The starting design is a 71-residue minibinder that lays one strand and a helix against a LuxR C-terminal-related transcriptional regulator from Ralstonia solanacearum.

Target sequence: HPGVRVLVLTMHAEEQYVARAFRAGAAAYLTKESAATELVTALKKVAQGGAYVSPDMAEKLAHSLHEDSVTQAHTRLSDREMEVYRRLVRGEALTDIAASLCVSAKTISTYKMRLMDKLQLSSEAALVRYAIRHQLFADDDVL

Starting binder: QEIEYFFEIETPEFSARITIIRDRDSGEIIVIIEFEARSSAEDTDALLRALARYIRRALRIAEALLRRRAQ

Structure prediction before any mutation:
């Protein structure tokens, strides 16, 4: 595989798909519109060992990478907050988490409140999306 | 995801696989090109233009698949 280069073209330019494609090893990402004018340019760059993202996709990629880089708020979580977060993403109920960690349910609710505040997130769905975006628990089968 | 088409190209100058995938949930069509250039070809531009012709054919197929789905 070292000599094989991967280029992805899509009919829809979703921001999360762009970042995911590059994380999976794609060297280039284009839409059908940008491919009409930029395909040979992209191929030349990729053939030379570089990467190519069309201008209309570059803003989306930078925004996605910027959020990952600048808003790595999860690094401010304590070890206990991170453990509670991991279990929440697995779908465990607060009472079950409390039992597993040998603390009260009130203590787990407090950890949940603190981690959500630190991450600036307001729902469990947002917590799961954040974990996926930042690959926090990629070694877990749940994600 | 479902592979709609794939085809492989093998020439003295390069090898490539072009795969057209449909996501059954979203209806999105994705074209994946995996290619490997053989040796330092003296005319790299001609090689890449040849590959581009195949990719444009794949885009026409992908566009037709989208139109069929939209109906």
């Amino acid at each position: 595989h070292p000599g094989v280069r991967v280029l992805v073209l899509t009919m829809h330019a979703e921001e999360q798909y762009v970042a995911r494609a590059f994380r999976a090893g794609a060297a280039a990402y284009l839409t059908k519109e940008s491919a009409a004018t930029e395909l040979v340019t992209a191929l030349k760059k990729v053939a030379q060992g570089g990467a190519y993202v069309s201008p209309d996709m570059a803003e989306k990629l930078a925004h996605s990478l910027h959020e990952d880089s600048v808003t790595q708020a999860h690094t401010r979580l304590s070890d206990r907050e991170m453990e509670v977060y991991r279990r929440l993403v697995r779908g465990e109920a607060l009472t079950d988490i409390a039992a597993s960690l040998c603390v009260s349910a009130k203590t787990i609710s407090t950890y949940k409140m603190r981690l959500m505040d630190k991450l600036q997130l307001s729902s469990e769905a947002a917590l799961v999306r954040y974990a996926i975006r930042h690959q926090l628990f990629a070694d877990d089968d749940v994600l | 995801q479902e592979i709609e088409y794939f085809f492989e190209i093998e020439t003295p100058e390069f090898s490539a696989r072009i795969t057209i995938i449909r996501d059954r949930d979203s209806g999105e069509i994705i074209v994946i090109i995996e290619f490997e250039a053989r040796s330092s070809a003296e005319d790299t531009d001609a090689l890449l233009r040849a590959l581009a012709r195949y990719i444009r054919r794949a885009l026409r197929i992908a566009e037709a698949l989208l139109r069929r789905r939209a109906q």

The binder's third strand pairs with a target strand, its Ile29, Val31, Ile33 and Phe35 making backbone hydrogen bonds to target Met11, Leu9, Leu7 and Arg5, respectively. The binder's helix covers target Leu39 and Leu43, flanked by salt bridges from binder Asp45 to target Lys44 and from binder Glu63 to target Lys32. All structures and outcomes here come from computation, not experiment.

Each variant mutates the parent, meaning the best binder so far.

## Variant 1

What happens on changing glutamate 28 to serine and alanine 52 to tryptophan?

Prediction: The pair is computed to be highly unfavorable. In the parent, Glu28 hydrogen-bonds to target Thr10 and rests against His12 and Tyr17, while binder Ala52 meets target Leu39. The variant cannot be placed reliably, so lost strand contacts and crowding by tryptophan are both possible causes.

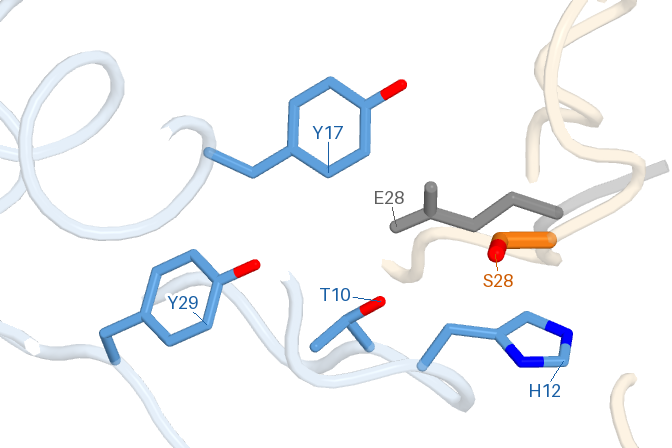
Glutamate 28 to serine, overlaid on the parent's pose near target Thr10, His12, Tyr17 and Tyr29, with the old side chain gray, the new orange and target residues blue. In every panel, a dashed line is a polar contact in that particular model; the text follows the consensus of the predictions, so the two can differ.

## Variant 2

How does leucine 48 to arginine, in the helix, fare?

Prediction: It is expected to reduce affinity sharply. Leu48 lies against target Leu43, Lys44 and Ala47, and the variant has no dependable pose. Placing a charge on this largely nonpolar patch is probably costly.

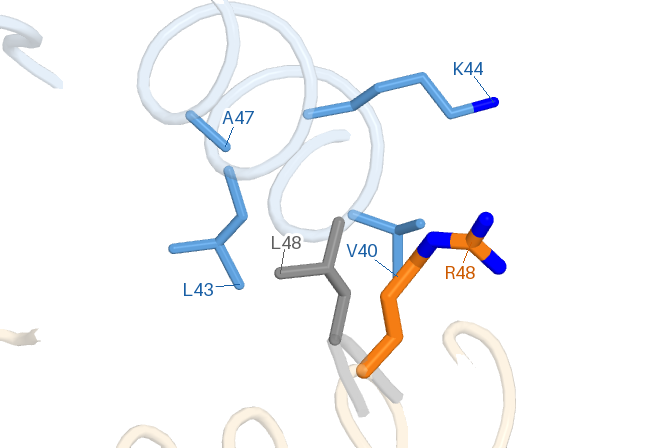
Leucine 48 to arginine, with target Val40, Leu43, Lys44 and Ala47.

## Variant 3

What does glutamate 36 to alanine do at the strand's end?

Prediction: The score is essentially unchanged. Alanine keeps the contact with target Val4 and gives up Gly3, suggesting that the long acidic side chain contributes little.

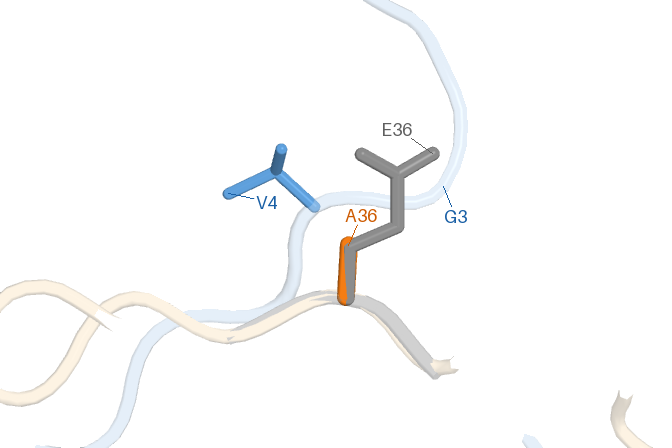
Glutamate 36 to alanine, with target Gly3 and Val4.

## Variant 4

What follows from isoleucine 33 to valine, in mid-strand?

Prediction: This is predicted to improve binding, and the variant becomes the parent. Valine retains the backbone bond and packing with target Leu7 but no longer reaches Leu9, which binder Ile55 now touches. The smaller side chain may let the helix settle closer.

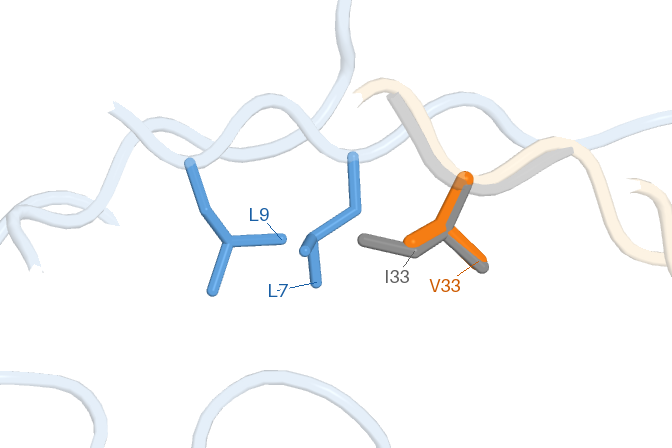
Isoleucine 33 to valine, with target Leu7 and Leu9.

## Variant 5

How do isoleucine 29 to valine and glutamate 36 to glutamine perform together?

Prediction: They match the parent in silico and are not kept. Position 29 loses its backbone bond and packing with target Met11, while binder Gln36 adds a hydrogen bond to the backbone of target Pro2. The effects may cancel, or both may be small.

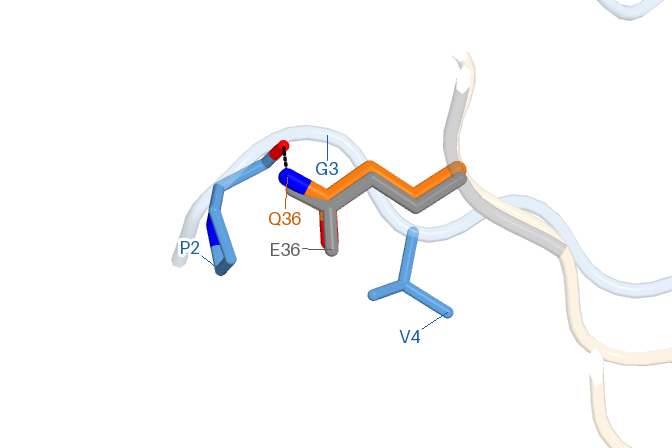
Glutamate 36 to glutamine, with target Pro2, Gly3 and Val4.

## Variant 6

What about leucine 66 to glutamate, late in the helix?

Prediction: It outperforms the parent in silico and is carried forward. Glutamate still lies against target Met11 and now touches and hydrogen-bonds to His12. That polar partnership plausibly outweighs losses elsewhere, including the backbone bond between binder Ile29 and target Met11.

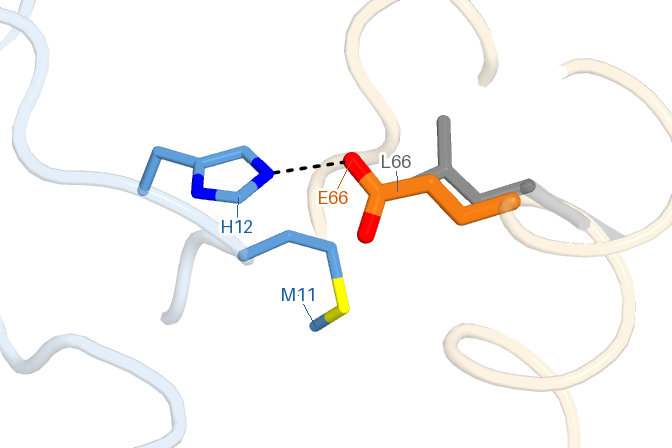
Leucine 66 to glutamate, with target Met11 and His12.

## Variant 7

What if the same position changes again, glutamate 66 to arginine?

Prediction: The variant is inferior by the score. Arginine keeps target Met11 but loses His12, which suggests that the histidine prefers a hydrogen-bond acceptor and that a long polar side chain is not enough.

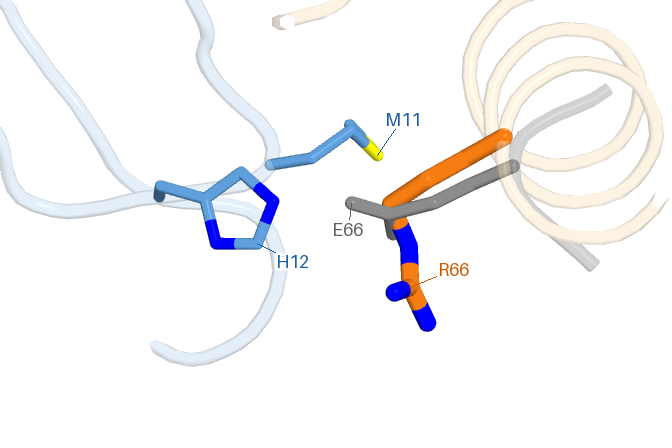
Glutamate 66 to arginine, with target Met11 and His12.

## Variant 8

How does glutamate 36 to valine compare with the parent?

Prediction: It is computed to be neutral. Valine touches target Val4 but not Gly3, and its general preference for strands brings no evident benefit.

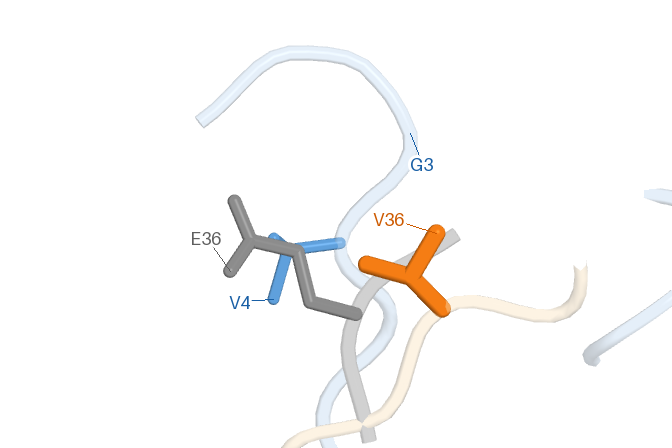
Glutamate 36 to valine, with target Gly3 and Val4.

## Variant 9

What is the effect of glutamate 63 to arginine, in the helix?

Prediction: It is predicted to impair binding severely. The salt bridge to target Lys32 disappears, and arginine only grazes that lysine and Met11. Replacing an attraction with two like charges is the likely cause.

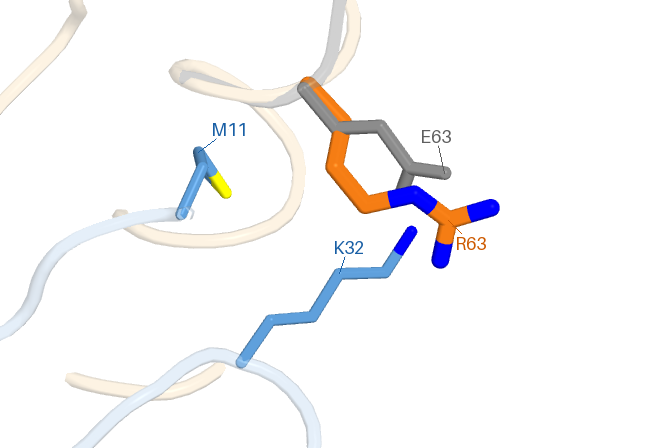
Glutamate 63 to arginine, with target Met11 and Lys32 and the parent overlaid on the new pose.

## Variant 10

What does glutamate 36 to serine do?

Prediction: Affinity is expected to stay about the same. Serine keeps target Val4 and loses Gly3, so a small polar residue appears to serve as well as the acid.

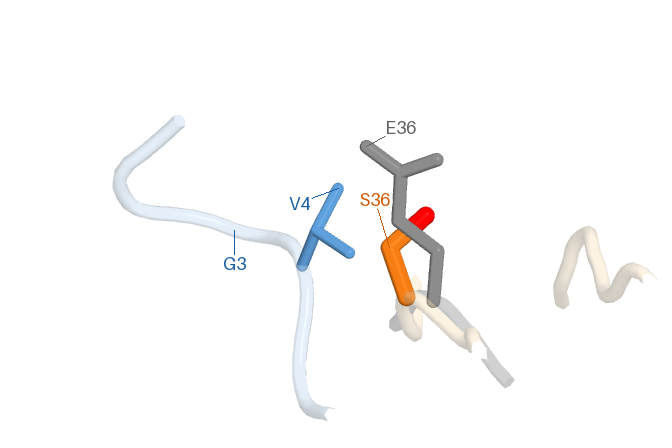
Glutamate 36 to serine, with target Gly3 and Val4.

## Variant 11

What results from aspartate 25 to arginine together with valine 31 to isoleucine?

Prediction: The pair is expected to enhance affinity, and both mutations enter the parent. Loop position 25 has no lasting target contact before or after. On the strand, Ile31 keeps valine's backbone bond and packing with target Leu9. Elsewhere, binder Ile29 and Glu63 gain contact with target Met11, and binder Leu59 with target Lys32. The extra bulk may tighten the fit, but neither mutation is tested alone.

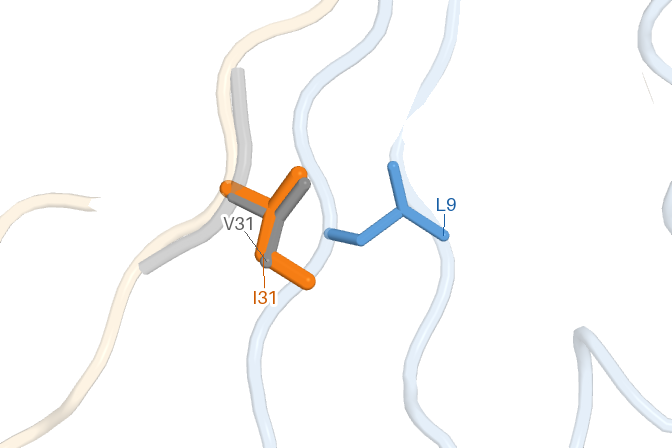
Valine 31 to isoleucine, with target Leu9 and the parent overlaid on the new pose.

## Variant 12

How do alanine 52 to tyrosine and glutamate 63 to lysine fare?

Prediction: This variant underperforms badly in silico. Tyr52 reaches target Val40 as well as Leu39, but binder Lys63 forfeits the salt bridge to target Lys32, and binder Phe35 leaves target Leu7 and Leu43. Given variant 9, the charge reversal could suffice, though tyrosine's bulk may contribute.

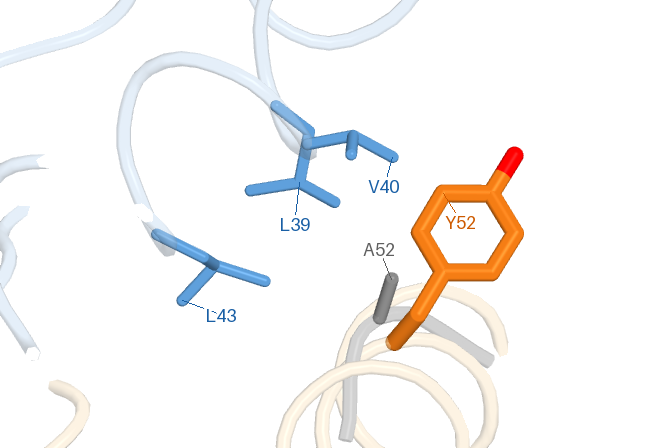
Alanine 52 to tyrosine, with target Leu39, Val40 and Leu43.

## Variant 13

What happens with serine 26 to alanine, in the loop?

Prediction: It ties with the parent by the score and is not retained. Alanine settles against target Tyr17, which serine only brushes, but this peripheral contact seems to add little.

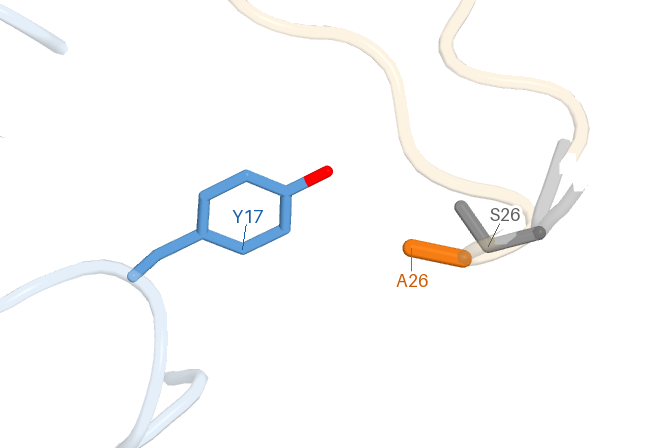
Serine 26 to alanine, with target Tyr17.

## Variant 14

What does leucine 59 to isoleucine do in the helix?

Prediction: Binding is predicted to stay level. Isoleucine keeps target Lys32 and gains Leu9, while binder Ile55 loses that same leucine. Packing appears to be redistributed without a net gain.

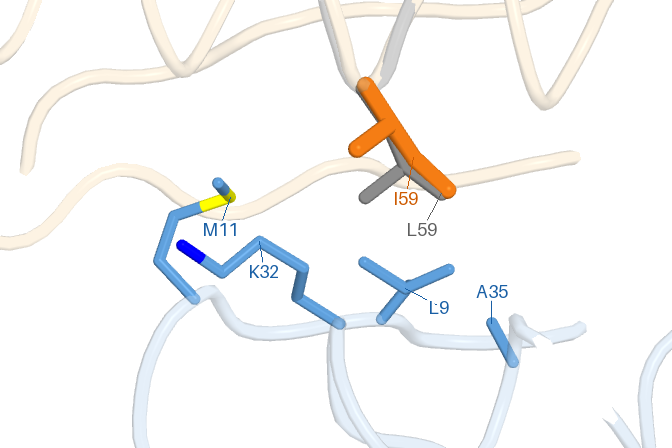
Leucine 59 to isoleucine, with target Leu9, Met11, Lys32 and Ala35.

## Variant 15

How do glutamate 28 to arginine and arginine 56 to phenylalanine perform?

Prediction: Together they are computed to be neutral, and the parent stands. Arg28 turns a like-charge encounter with target Glu14 into a salt bridge. Binder Phe56 keeps target Leu39 and adds Ala35 and Ala36. These contacts look helpful and do not explain the flat result.

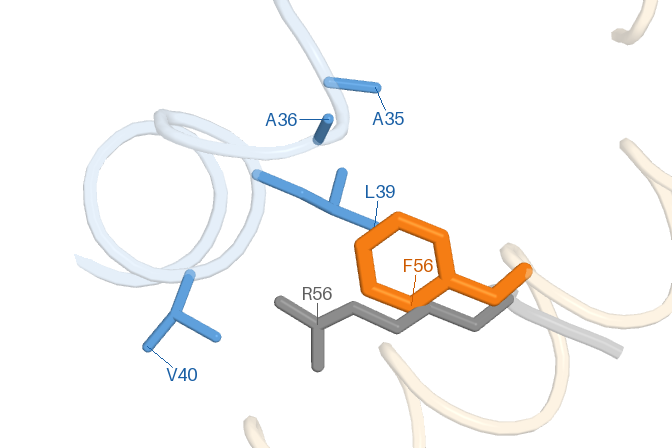
Arginine 56 to phenylalanine, with target Ala35, Ala36, Leu39 and Val40.

## Variant 16

What follows from leucine 51 to serine, in the helix?

Prediction: The variant is far inferior by the score. Leu51 rests on target Leu43, which serine scarcely reaches, and binder Phe35 also loses its packing against target Arg5, Leu7 and Leu43. The leucine probably supports a hydrophobic cluster joining helix, strand and target.

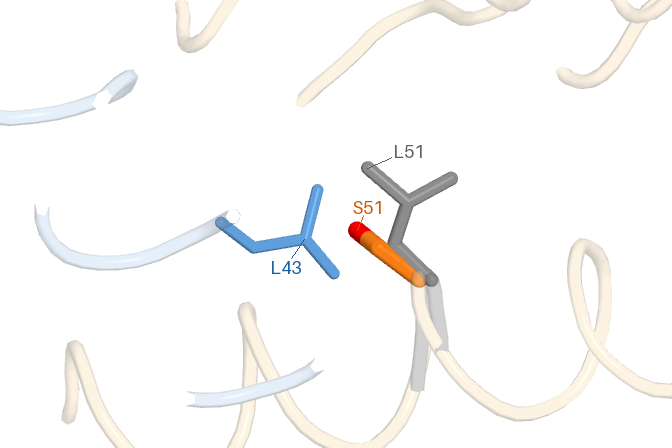
Leucine 51 to serine, with target Leu43.

## Variant 17

What if glutamate 28 to arginine is paired with arginine 49 to histidine?

Prediction: No real change in affinity is expected. Arg28 again forms a salt bridge with target Glu14, and binder His49 contacts target Val40 more fully than arginine does. The salt bridge may be too exposed to water to add much.

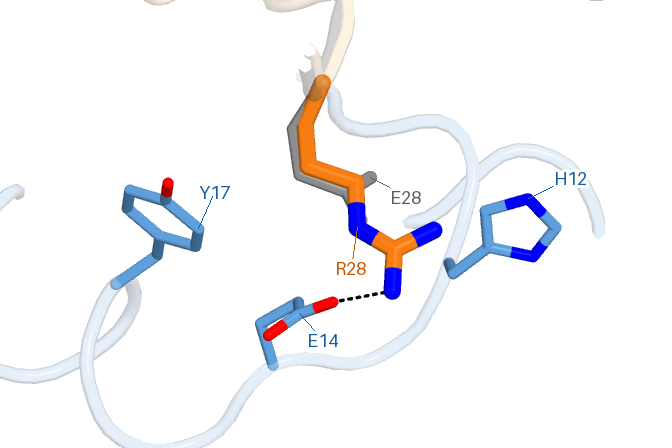
Glutamate 28 to arginine, with target His12, Glu14 and Tyr17 and the parent overlaid on the new pose.

## Variant 18

How does isoleucine 29 to alanine, on the strand, fare?

Prediction: It is computed to be unfavorable. Isoleucine leans on target Met11, whereas alanine only skims Thr10 and Met11. Lost hydrophobic contact may matter, but valine also loses it in variant 5, where the pair of mutations is neutral, so alanine's weaker preference for strands may contribute.

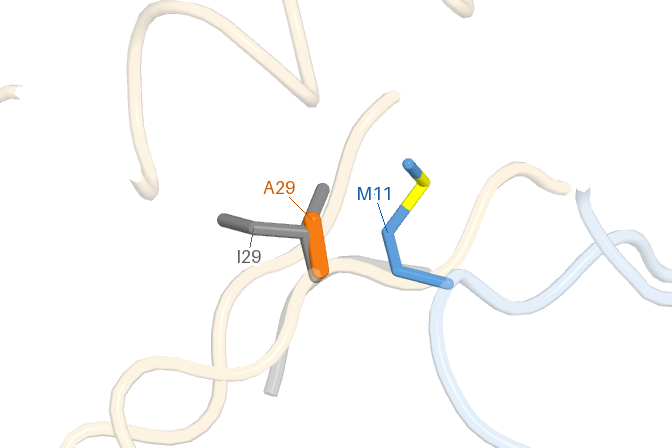
Isoleucine 29 to alanine, with target Met11.

## Variant 19

What does aspartate 45 to glutamate do, early in the helix?

Prediction: It performs like the parent in silico and is not adopted. Either acid forms the salt bridge with target Lys44, whose flexibility presumably accommodates the difference in length.

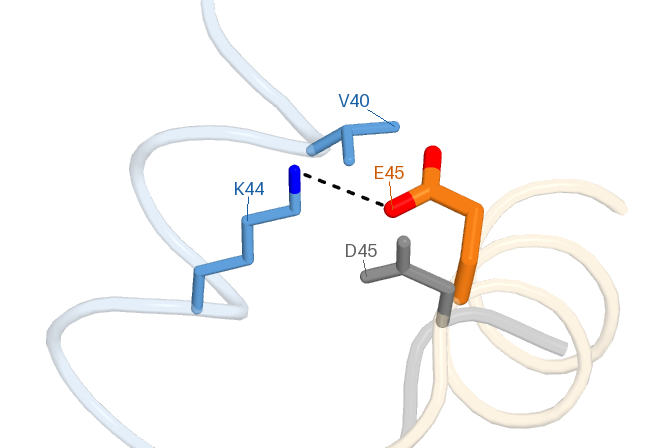
Aspartate 45 to glutamate, with target Val40 and Lys44 and the parent overlaid on the new pose.

## The resulting design

The best design combines isoleucine 33 to valine, leucine 66 to glutamate, aspartate 25 to arginine and valine 31 to isoleucine. It is far superior to the start by the score, and its interface is modelled with confidence.

Final binder: QEIEYFFEIETPEFSARITIIRDRRSGEIIIIVEFEARSSAEDTDALLRALARYIRRALRIAEALERRRAQ

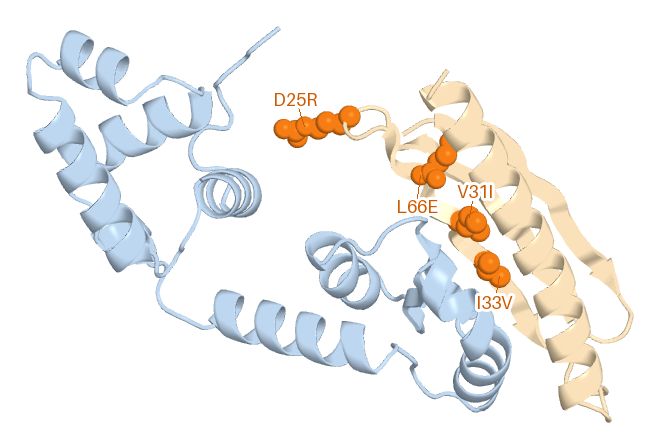
The final complex, with the target pale blue, the binder pale orange and side chains that differ from the start as orange spheres.

The predictions favor a binder strand whose positions 31, 33 and 35 pair with the backbone of target Leu9, Leu7 and Arg5. Isoleucine, valine and phenylalanine suit these sites, respectively, with a branched hydrophobic residue at binder position 29 beside target Met11. On the helix, they favor nonpolar Leu48, Leu51 and Ile55 over the target patch around Leu39 and Leu43. Acidic binder residues complete the interface: position 45 faces target Lys44, 63 faces Lys32 and 66 faces His12.

They disfavor positive charge at binder positions 48, 63 and 66, and shrinking 51 to serine or 29 to alanine. Large aromatics at 52 are suspect, though never tested alone. Position 36 tolerates varied side chains, and extra contacts from 26, 28, 49 and 56 bring no predicted gain in the combinations tried.